# Designing a minibinder against ribosomal protein bL9

The target is the bacterial large ribosomal subunit protein bL9.

Target sequence: MRIILLKDFENLGKSGEQVDVKDGYARNYLFPQNIALKANKTNLKRFEEQKQLLETRKNKTLKKSNELAEKLKSLSLTIPVKVGEEDKVFGSVTAQNIADQLVEKGYEIDKRQILLEEPIKALGIFDIPVKLHPKIETTVKLWVIKS

Starting binder: GREELRRMIREVFRLARRALRLLRRLKRKHGSWTRRQKRHVRIIRRVITEVRKARREVESGREFNEEPVLEFLRIARRYLRQALREARAAQ

A model of the two together, with the target as the first chain:
Amino acid sequence: MRIILLKDFENLGKSGEQVDVKDGYARNYLFPQNIALKANKTNLKRFEEQKQLLETRKNKTLKKSNELAEKLKSLSLTIPVKVGEEDKVFGSVTAQNIADQLVEKGYEIDKRQILLEEPIKALGIFDIPVKLHPKIETTVKLWVIKS
Amino acid sequence: GREELRRMIREVFRLARRALRLLRRLKRKHGSWTRRQKRHVRIIRRVITEVRKARREVESGREFNEEPVLEFLRIARRYLRQALREARAAQ
């Protein structure tokens, strides 16, 4: 029986591949578990339509991430901090603080997307890496200023 | 608008260059910069880099969101005025 895989499955192949299997294996294992479909005209057409929808969605997400990356490259954030003697910073600037500032500016960025190795404890201008997509990373300027 | 942005770019450039000249004079007079002065020089050099980017964006003639750039320039102007006051007091 010819089948089409709905997901990557060890020993058979990747999602979207057509393979021949024993009828009993398909009917008693693969179909009940939604691992595969019978490769008939109806199912092949539906799978191709679903594949096109997923491809379109992926392309839209990638496009949106690229557009956001360009906007963030030109953006500059300002975070005021309190300082003591010799401009020693009290506390620190964290990924959460940076994410909050980005949200305040209208950008949907979670703190986990802010690739800050350790909190910032100094005044100055910093380049902050932000991950927008598995393949897209950008930087945002951050000015840590005296309040 | 665009005219305010051009004025701010010119003003921030002028302040930054003046601040650097004064800090360089202090280094020649005293032999070295203090830690605080070194930090000012680093920040001022970065401000100049950002102002050059802003000027290039303006000169391109393309539309862009000017408000983040103006906000940065206003903060830079305030900072540079303060850095100048400190440098003058150290002469």
């Amino acid at each position: 029986m010819r089948i089409i895989l709905l997901k990557d499955f060890e020993n058979l192949g990747k999602s979207g591949e057509q393979v021949d299997v024993k009828d009993g294996y398909a009917r008693n294992y693969l179909f009940p578990q939604n691992i595969a479909l019978k490769a008939n005209k109806t199912n092949l057409k539906r799978f191709e339509e679903q594949k096109q929808l997923l491809e379109t969605r992926k392309n839209k997400t990638l496009k949106k991430s690229n557009e956001l990356a360009e906007k963030l490259k030109s953006l500059s954030l300002t975070i005021p901090v309190k300082v003591g003697e010799e401009d020693k910073v009290f506390g620190s600037v964290t990924a959460q603080n940076i994410a909050d500032q980005l949200v305040e500016k209208g950008y949907e960025i979670d703190k986990r997307q802010i690739l800050l190795e350790e909190p910032i404890k100094a005044l100055g201008i910093f380049d902050i890496p932000v991950k927008l997509h598995p393949k897209i990373e950008t930087t945002v300027k951050l000015w840590v200023i005296k309040s | 608008g665009r005219e305010e942005l051009r004025r701010m770019i010119r003003e921030v450039f002028r302040l930054a260059r003046r601040a650097l000249r004064l800090l360089r004079r202090l280094k020649r007079k005293h032999g070295s910069w203090t830690r605080r002065q070194k930090r000012h020089v680093r920040i001022i050099r970065r401000v100049i880099t950002e102002v050059r980017k802003a000027r290039r964006e303006v000169e391109s003639g393309r539309e862009f969101n000017e408000e983040p750039v103006l906000e940065f320039l206003r903060i830079a102007r305030r900072y540079l005025r303060q850095a100048l006051r400190e440098a003058r007091a150290a002469q």

All structures and outcomes here are computed, not measured.

## Step 1: G61K and E71Y

Q: What happens when the binder takes G61K in a loop and E71Y on helix 3?

A: Predicted affinity is higher, and this becomes the current lead. Position 71 trades a salt bridge with target K105 for packing against target S76 and T78, with a hydrogen bond to T78. Position 61 makes no lasting contact either way, but neither substitution is tested alone.

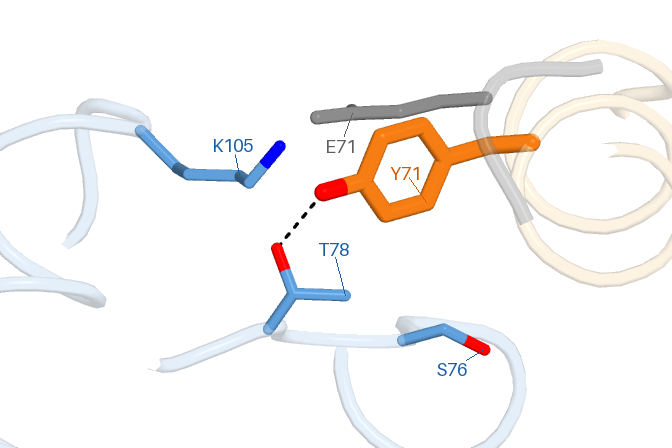
E71Y near target S76, T78 and K105, with the old side chain gray, the new one orange and target residues blue. Each close-up shows one of several predicted models, with close polar atoms joined by dashes; the description keeps to bonds found in a majority of the models.

## Step 2: R39E and Y79Q

Q: How does R39E, a charge reversal on helix 2, fare alongside Y79Q on helix 3?

A: It ranks far worse, with no reliable pose. In the lead, R39 forms a salt bridge with target D87, and Y79 rests against target W143. Glutamate may repel that aspartate, while glutamine lacks an aromatic face.

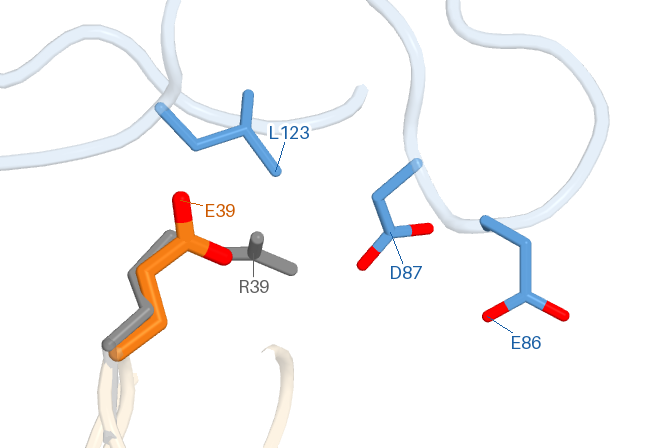
R39E overlaid on the earlier pose, near target E86, D87 and L123.

## Step 3: P68N

Q: What does P68N, on helix 3, do?

A: The design ranks better and becomes the current lead. Proline only grazes target S74, L75 and S76. Asparagine settles against S74 and L75 and hydrogen bonds to S74, so the gain plausibly comes from a polar group that proline's side chain lacks.

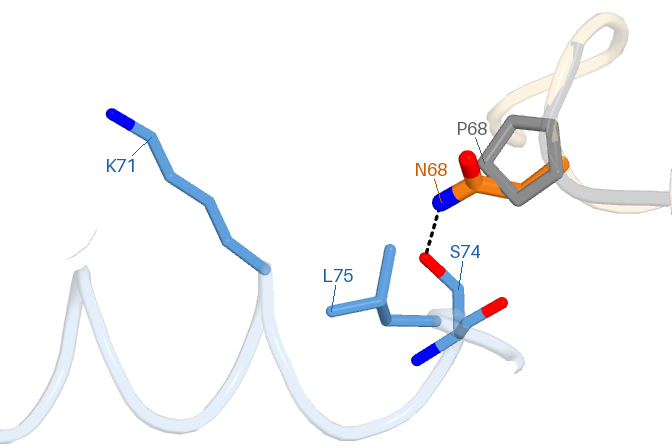
P68N beside target K71, S74 and L75.

## Step 4: A76I and Y79K

Q: Suppose helix 3 takes A76I and Y79K. What follows?

A: Predicted affinity is far lower, and the binder cannot be placed with confidence. A76 and Y79 both lie against target W143 in the lead. Branched isoleucine may crowd that ring, and lysine may cover it poorly.

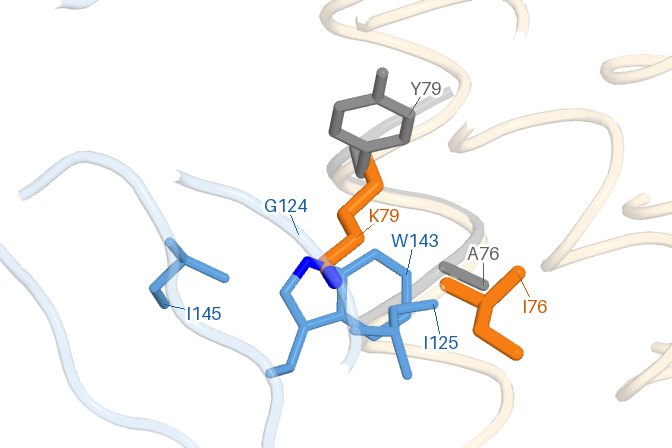
A76I and Y79K overlaid on the earlier pose, near target W143 and I145.

## Step 5: Y71K

Q: Which way does Y71K, a positive charge on helix 3, move the prediction?

A: The variant ranks worse. Tyrosine's contacts with target S76 and T78 disappear, as does the hydrogen bond from binder N68 to target S74. The new lysine sits near target K105, where like charges probably repel.

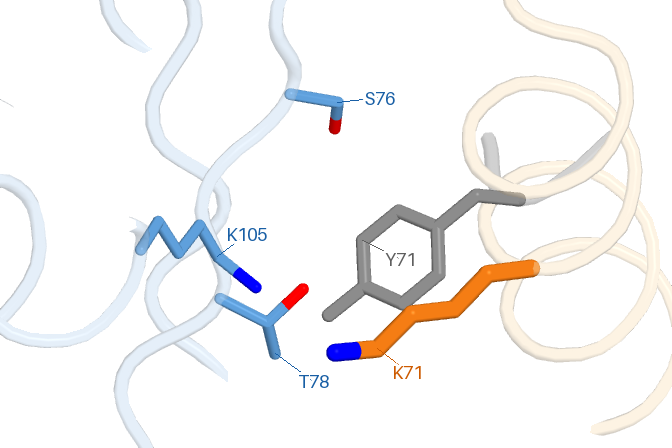
Y71K with target S76, T78 and K105.

## Step 6: R39Y and R46F

Q: What if R39Y and R46F put aromatic rings on helix 2?

A: The result ranks far worse, and its pose is uncertain. The lead's R39 pairs with target D87 and hydrogen bonds to the backbone of target E86. Its R46 lies along target I125 and pairs with target D127. Neutral rings cannot form those salt bridges, a likely reason for the drop.

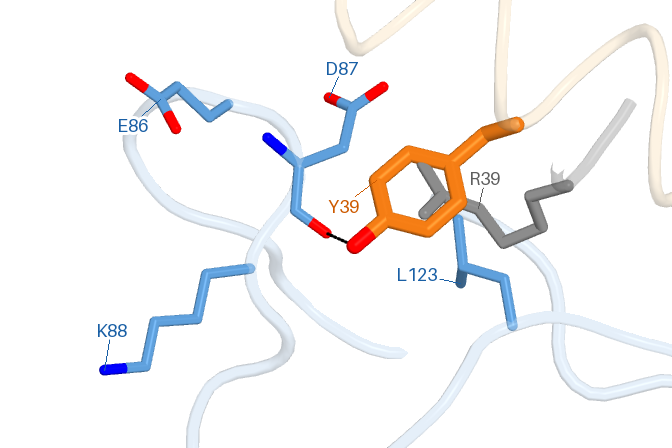
R39Y near target E86, D87, K88 and L123.

## Step 7: N68S and A76W

Q: N68S shrinks one helix 3 side chain and A76W enlarges another. What is the net effect?

A: Predicted affinity is much lower, with no dependable pose. Serine may fall short of target S74 and L75, which N68 reaches. Tryptophan may not fit where alanine meets target W143.

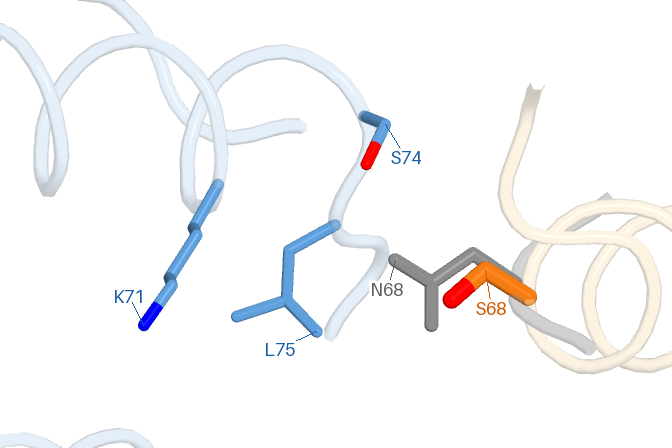
N68S overlaid on the earlier pose, beside target K71, S74 and L75.

## Step 8: I43R and I75V

Q: How about I43R on helix 2 with I75V on helix 3?

A: This pair ranks far worse and yields no trustworthy pose. In the lead, I43 contacts target G124 and W143, while I75 contacts target T78 and W143. Arginine could force a charge into this packing, and the shorter valine could leave a gap.

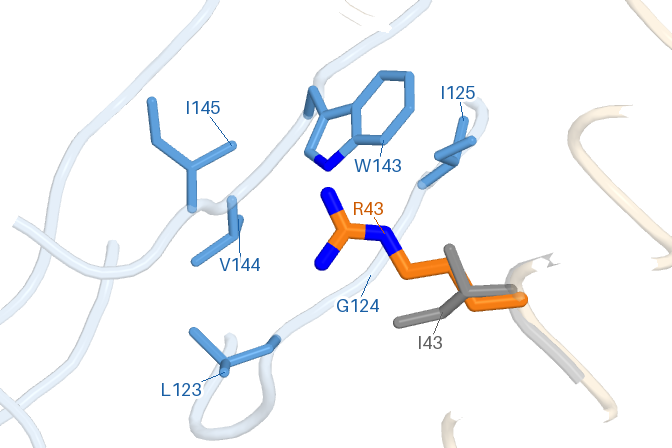
I43R overlaid on the earlier pose, near target G124, I125 and W143.

## Step 9: E50Q and F72K

Q: What comes of removing a charge from helix 2 with E50Q and adding one to helix 3 with F72K?

A: Predicted affinity falls sharply, and the pose is unresolved. The lead's E50 forms a salt bridge with target K141, and its F72 nestles among target I125, K141 and W143. The pair would remove K141's charged partner and might put a like charge beside it.

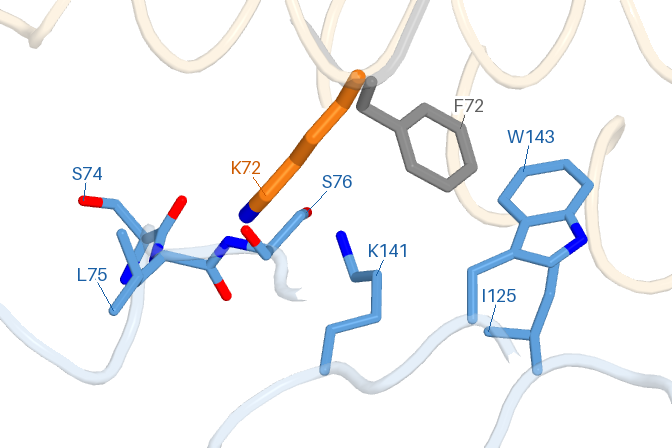
F72K overlaid on the earlier pose, near target I125, K141 and W143.

## Step 10: N68R and Y71H

Q: Where do N68R and Y71H, both on helix 3, leave the design?

A: It ranks far worse. Arginine keeps contact with target L75 but loses the hydrogen bond to target S74. Histidine merely brushes target T78, and binder F72 loses target K141. This stretch of helix seems to sit less snugly, though either substitution could be responsible.

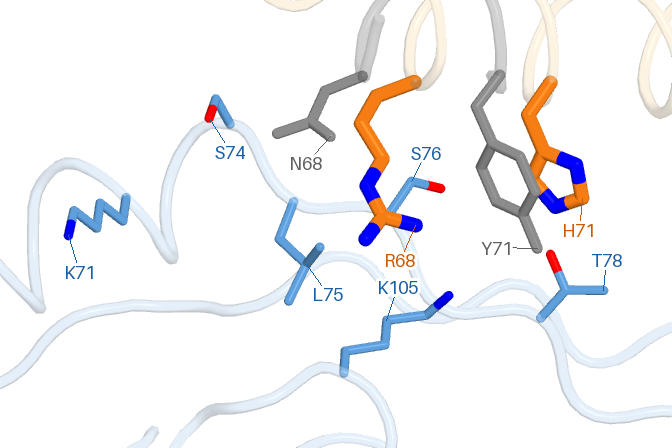
N68R and Y71H along target S74, L75, S76 and T78.

## Step 11: R36T and I43H

Q: What should we expect from R36T and I43H on helix 2?

A: Predicted affinity is far lower. R36's salt bridge with target D87 gives way to faint contact with target E86 and D87. Histidine still meets target G124 but misses target W143, and binder F72 loses target K141. Lost packing and lost charge pairing may both contribute.

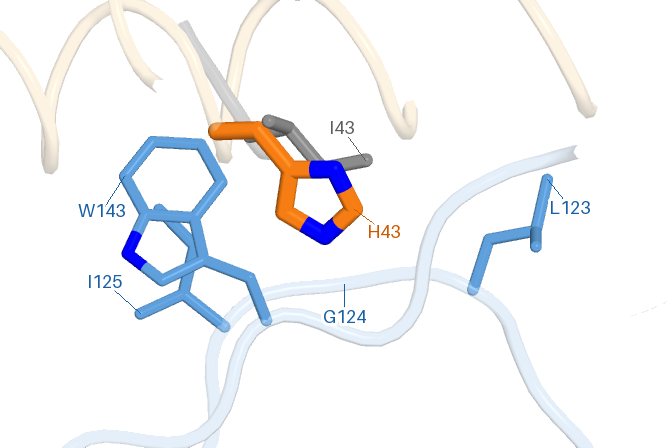
I43H among target L123, G124, I125 and W143.

## Step 12: R39K

Q: R39K swaps one positive side chain on helix 2 for another. How does it rank?

A: Far worse. Lysine keeps the hydrogen bond to the backbone of target E86 but loses both the packing and the salt bridge with target D87. Charge alone appears insufficient, and arginine's longer reach and flat, branched tip probably matter.

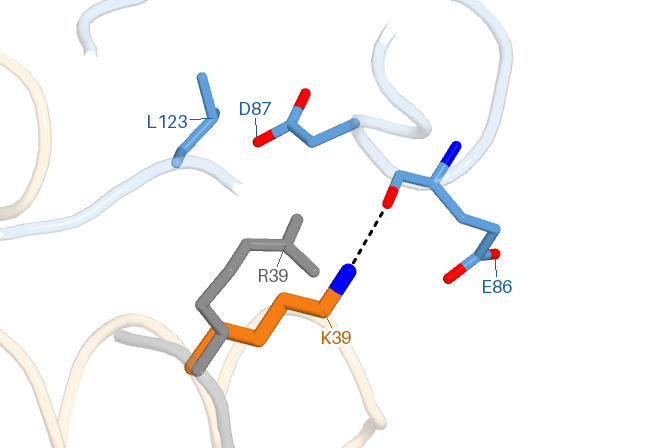
R39K near target E86, D87 and L123.

## Step 13: F72S

Q: What happens when F72S puts a small polar residue on helix 3?

A: Predicted affinity is lower. Serine gains a hydrogen bond to target S76 but gives up the ring's contacts with target I125, K141 and W143. Binder Y79 also loses W143. The new bond apparently does not repay the lost packing.

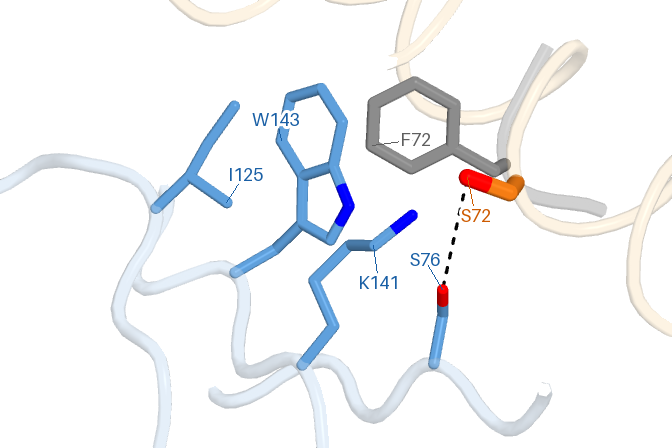
F72S with target S76, I125, K141 and W143.

## Step 14: R46K and F72N

Q: And R46K on helix 2, combined with F72N on helix 3?

A: The combination ranks far worse. Lysine hydrogen bonds to the backbone of target I125 but drops the salt bridge with target D127. Asparagine replaces ring packing with a hydrogen bond to target W143. Binder I75 and Y79 lose target T78 and W143, respectively. Again, hydrogen bonds seem poor compensation.

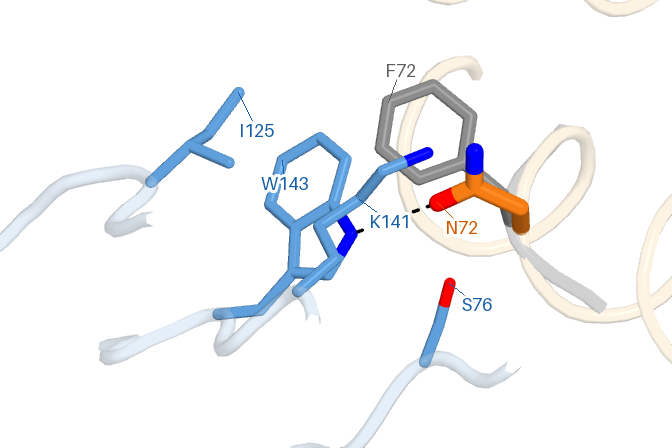
F72N with target S76, I125, K141 and W143.

## Step 15: V47W and A76I

Q: How does added hydrophobic bulk fare, with V47W on helix 2 and A76I on helix 3?

A: Predicted affinity is much lower, and the binder adopts a different pose. V47 and A76 both touch target W143 in the lead. Now W47 meets target L123, and I76 has no stable partner, suggesting too little room beside W143.

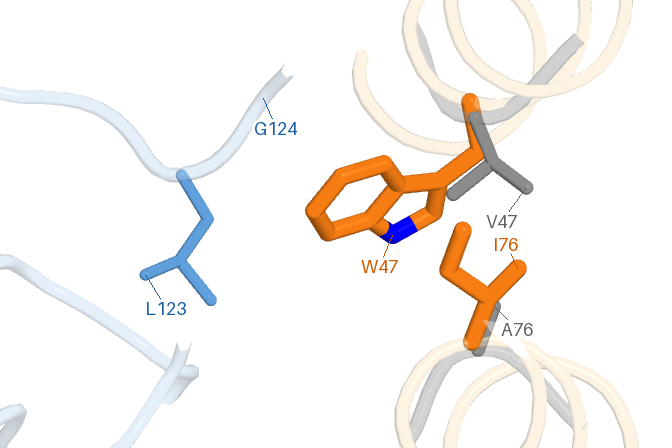
V47W and A76I near target L123 and G124, with the old binder overlaid on the new pose.

## Step 16: R36S and Y71E

Q: What results from R36S on helix 2 with Y71E, which restores the starting glutamate on helix 3?

A: The design ranks better, replacing the step 3 design as the current lead. Serine hydrogen bonds to target D87 in place of arginine's salt bridge, and a positive charge near target K146 disappears, perhaps easing repulsion. Binder E71 has no steady contact, and binder I75 loses target T78. Binder N68 shifts its hydrogen bonding from target S74 to the backbone of target K71 and K73. Neither substitution can be credited alone.

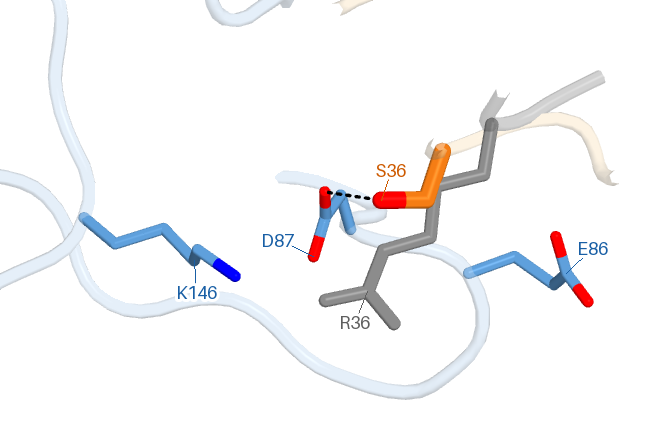
R36S near target E86, D87 and K146.

## Step 17: N68S and A76M

Q: How do N68S and A76M, on helix 3, compare with this lead?

A: Predicted affinity is far lower. Serine loses the hydrogen bonds to the backbone of target K71 and K73 and only skims target S74 and L75. Methionine, like alanine, contacts target W143. Binder E71 regains its salt bridge with target K105, while binder I43 loses target I125. The lost backbone bonds may explain the drop, but so may methionine's bulk.

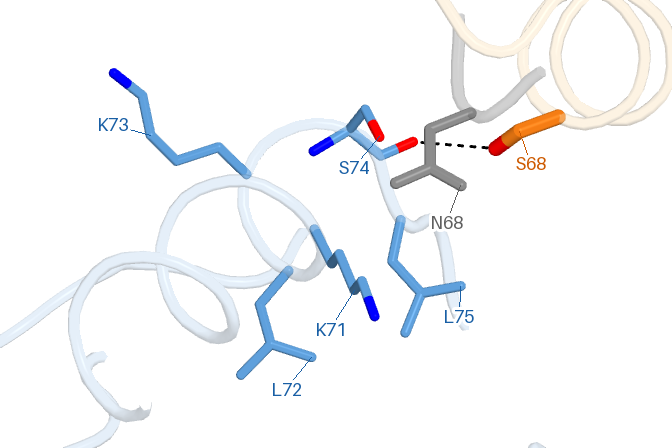
N68S beside target K71, K73, S74 and L75.

## The resulting design

The best design is that of step 16. It carries R36S, G61K and P68N, ranks far better than the start, and has a confidently predicted interface.

Final sequence: GREELRRMIREVFRLARRALRLLRRLKRKHGSWTRSQKRHVRIIRRVITEVRKARREVESKREFNEENVLEFLRIARRYLRQALREARAAQ

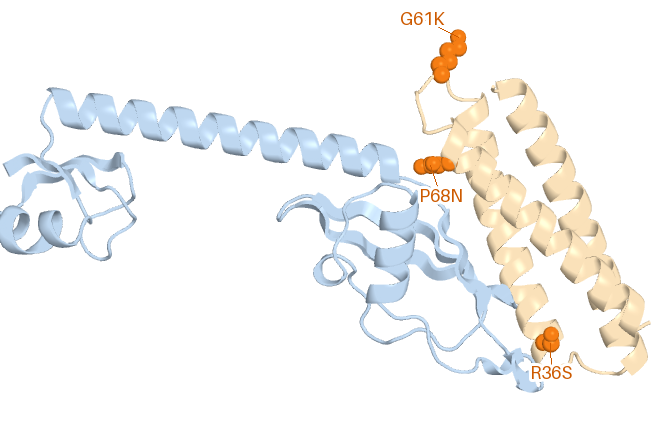
The final complex, with the target pale blue, the binder pale orange and side chains that differ from the start as orange spheres.

## What this target wants from a binder

The predictions favor a fitted hydrophobic surface around target W143. Binder F72, I75, A76 and Y79 supply it, while I43 covers target G124 and I125. That suggests aromatic rings at 72 and 79, isoleucines at 43 and 75, and small residues at 47 and 76. Added bulk or polarity here ranks worse, although only position 72 is tested alone.

Around this patch, the models favor arginines at binder 39 and 46, facing target D87 and D127, and glutamate at 50, facing target K141. The evidence is clearest at 39, where even lysine is best avoided. Asparagine suits binder 68, where it can hydrogen bond to the target's backbone.

Binder positions 36 and 71 appear more adaptable. Serine at 36 with glutamate at 71 ranks best, while lysine at 71, close to target K105, lowers predicted affinity.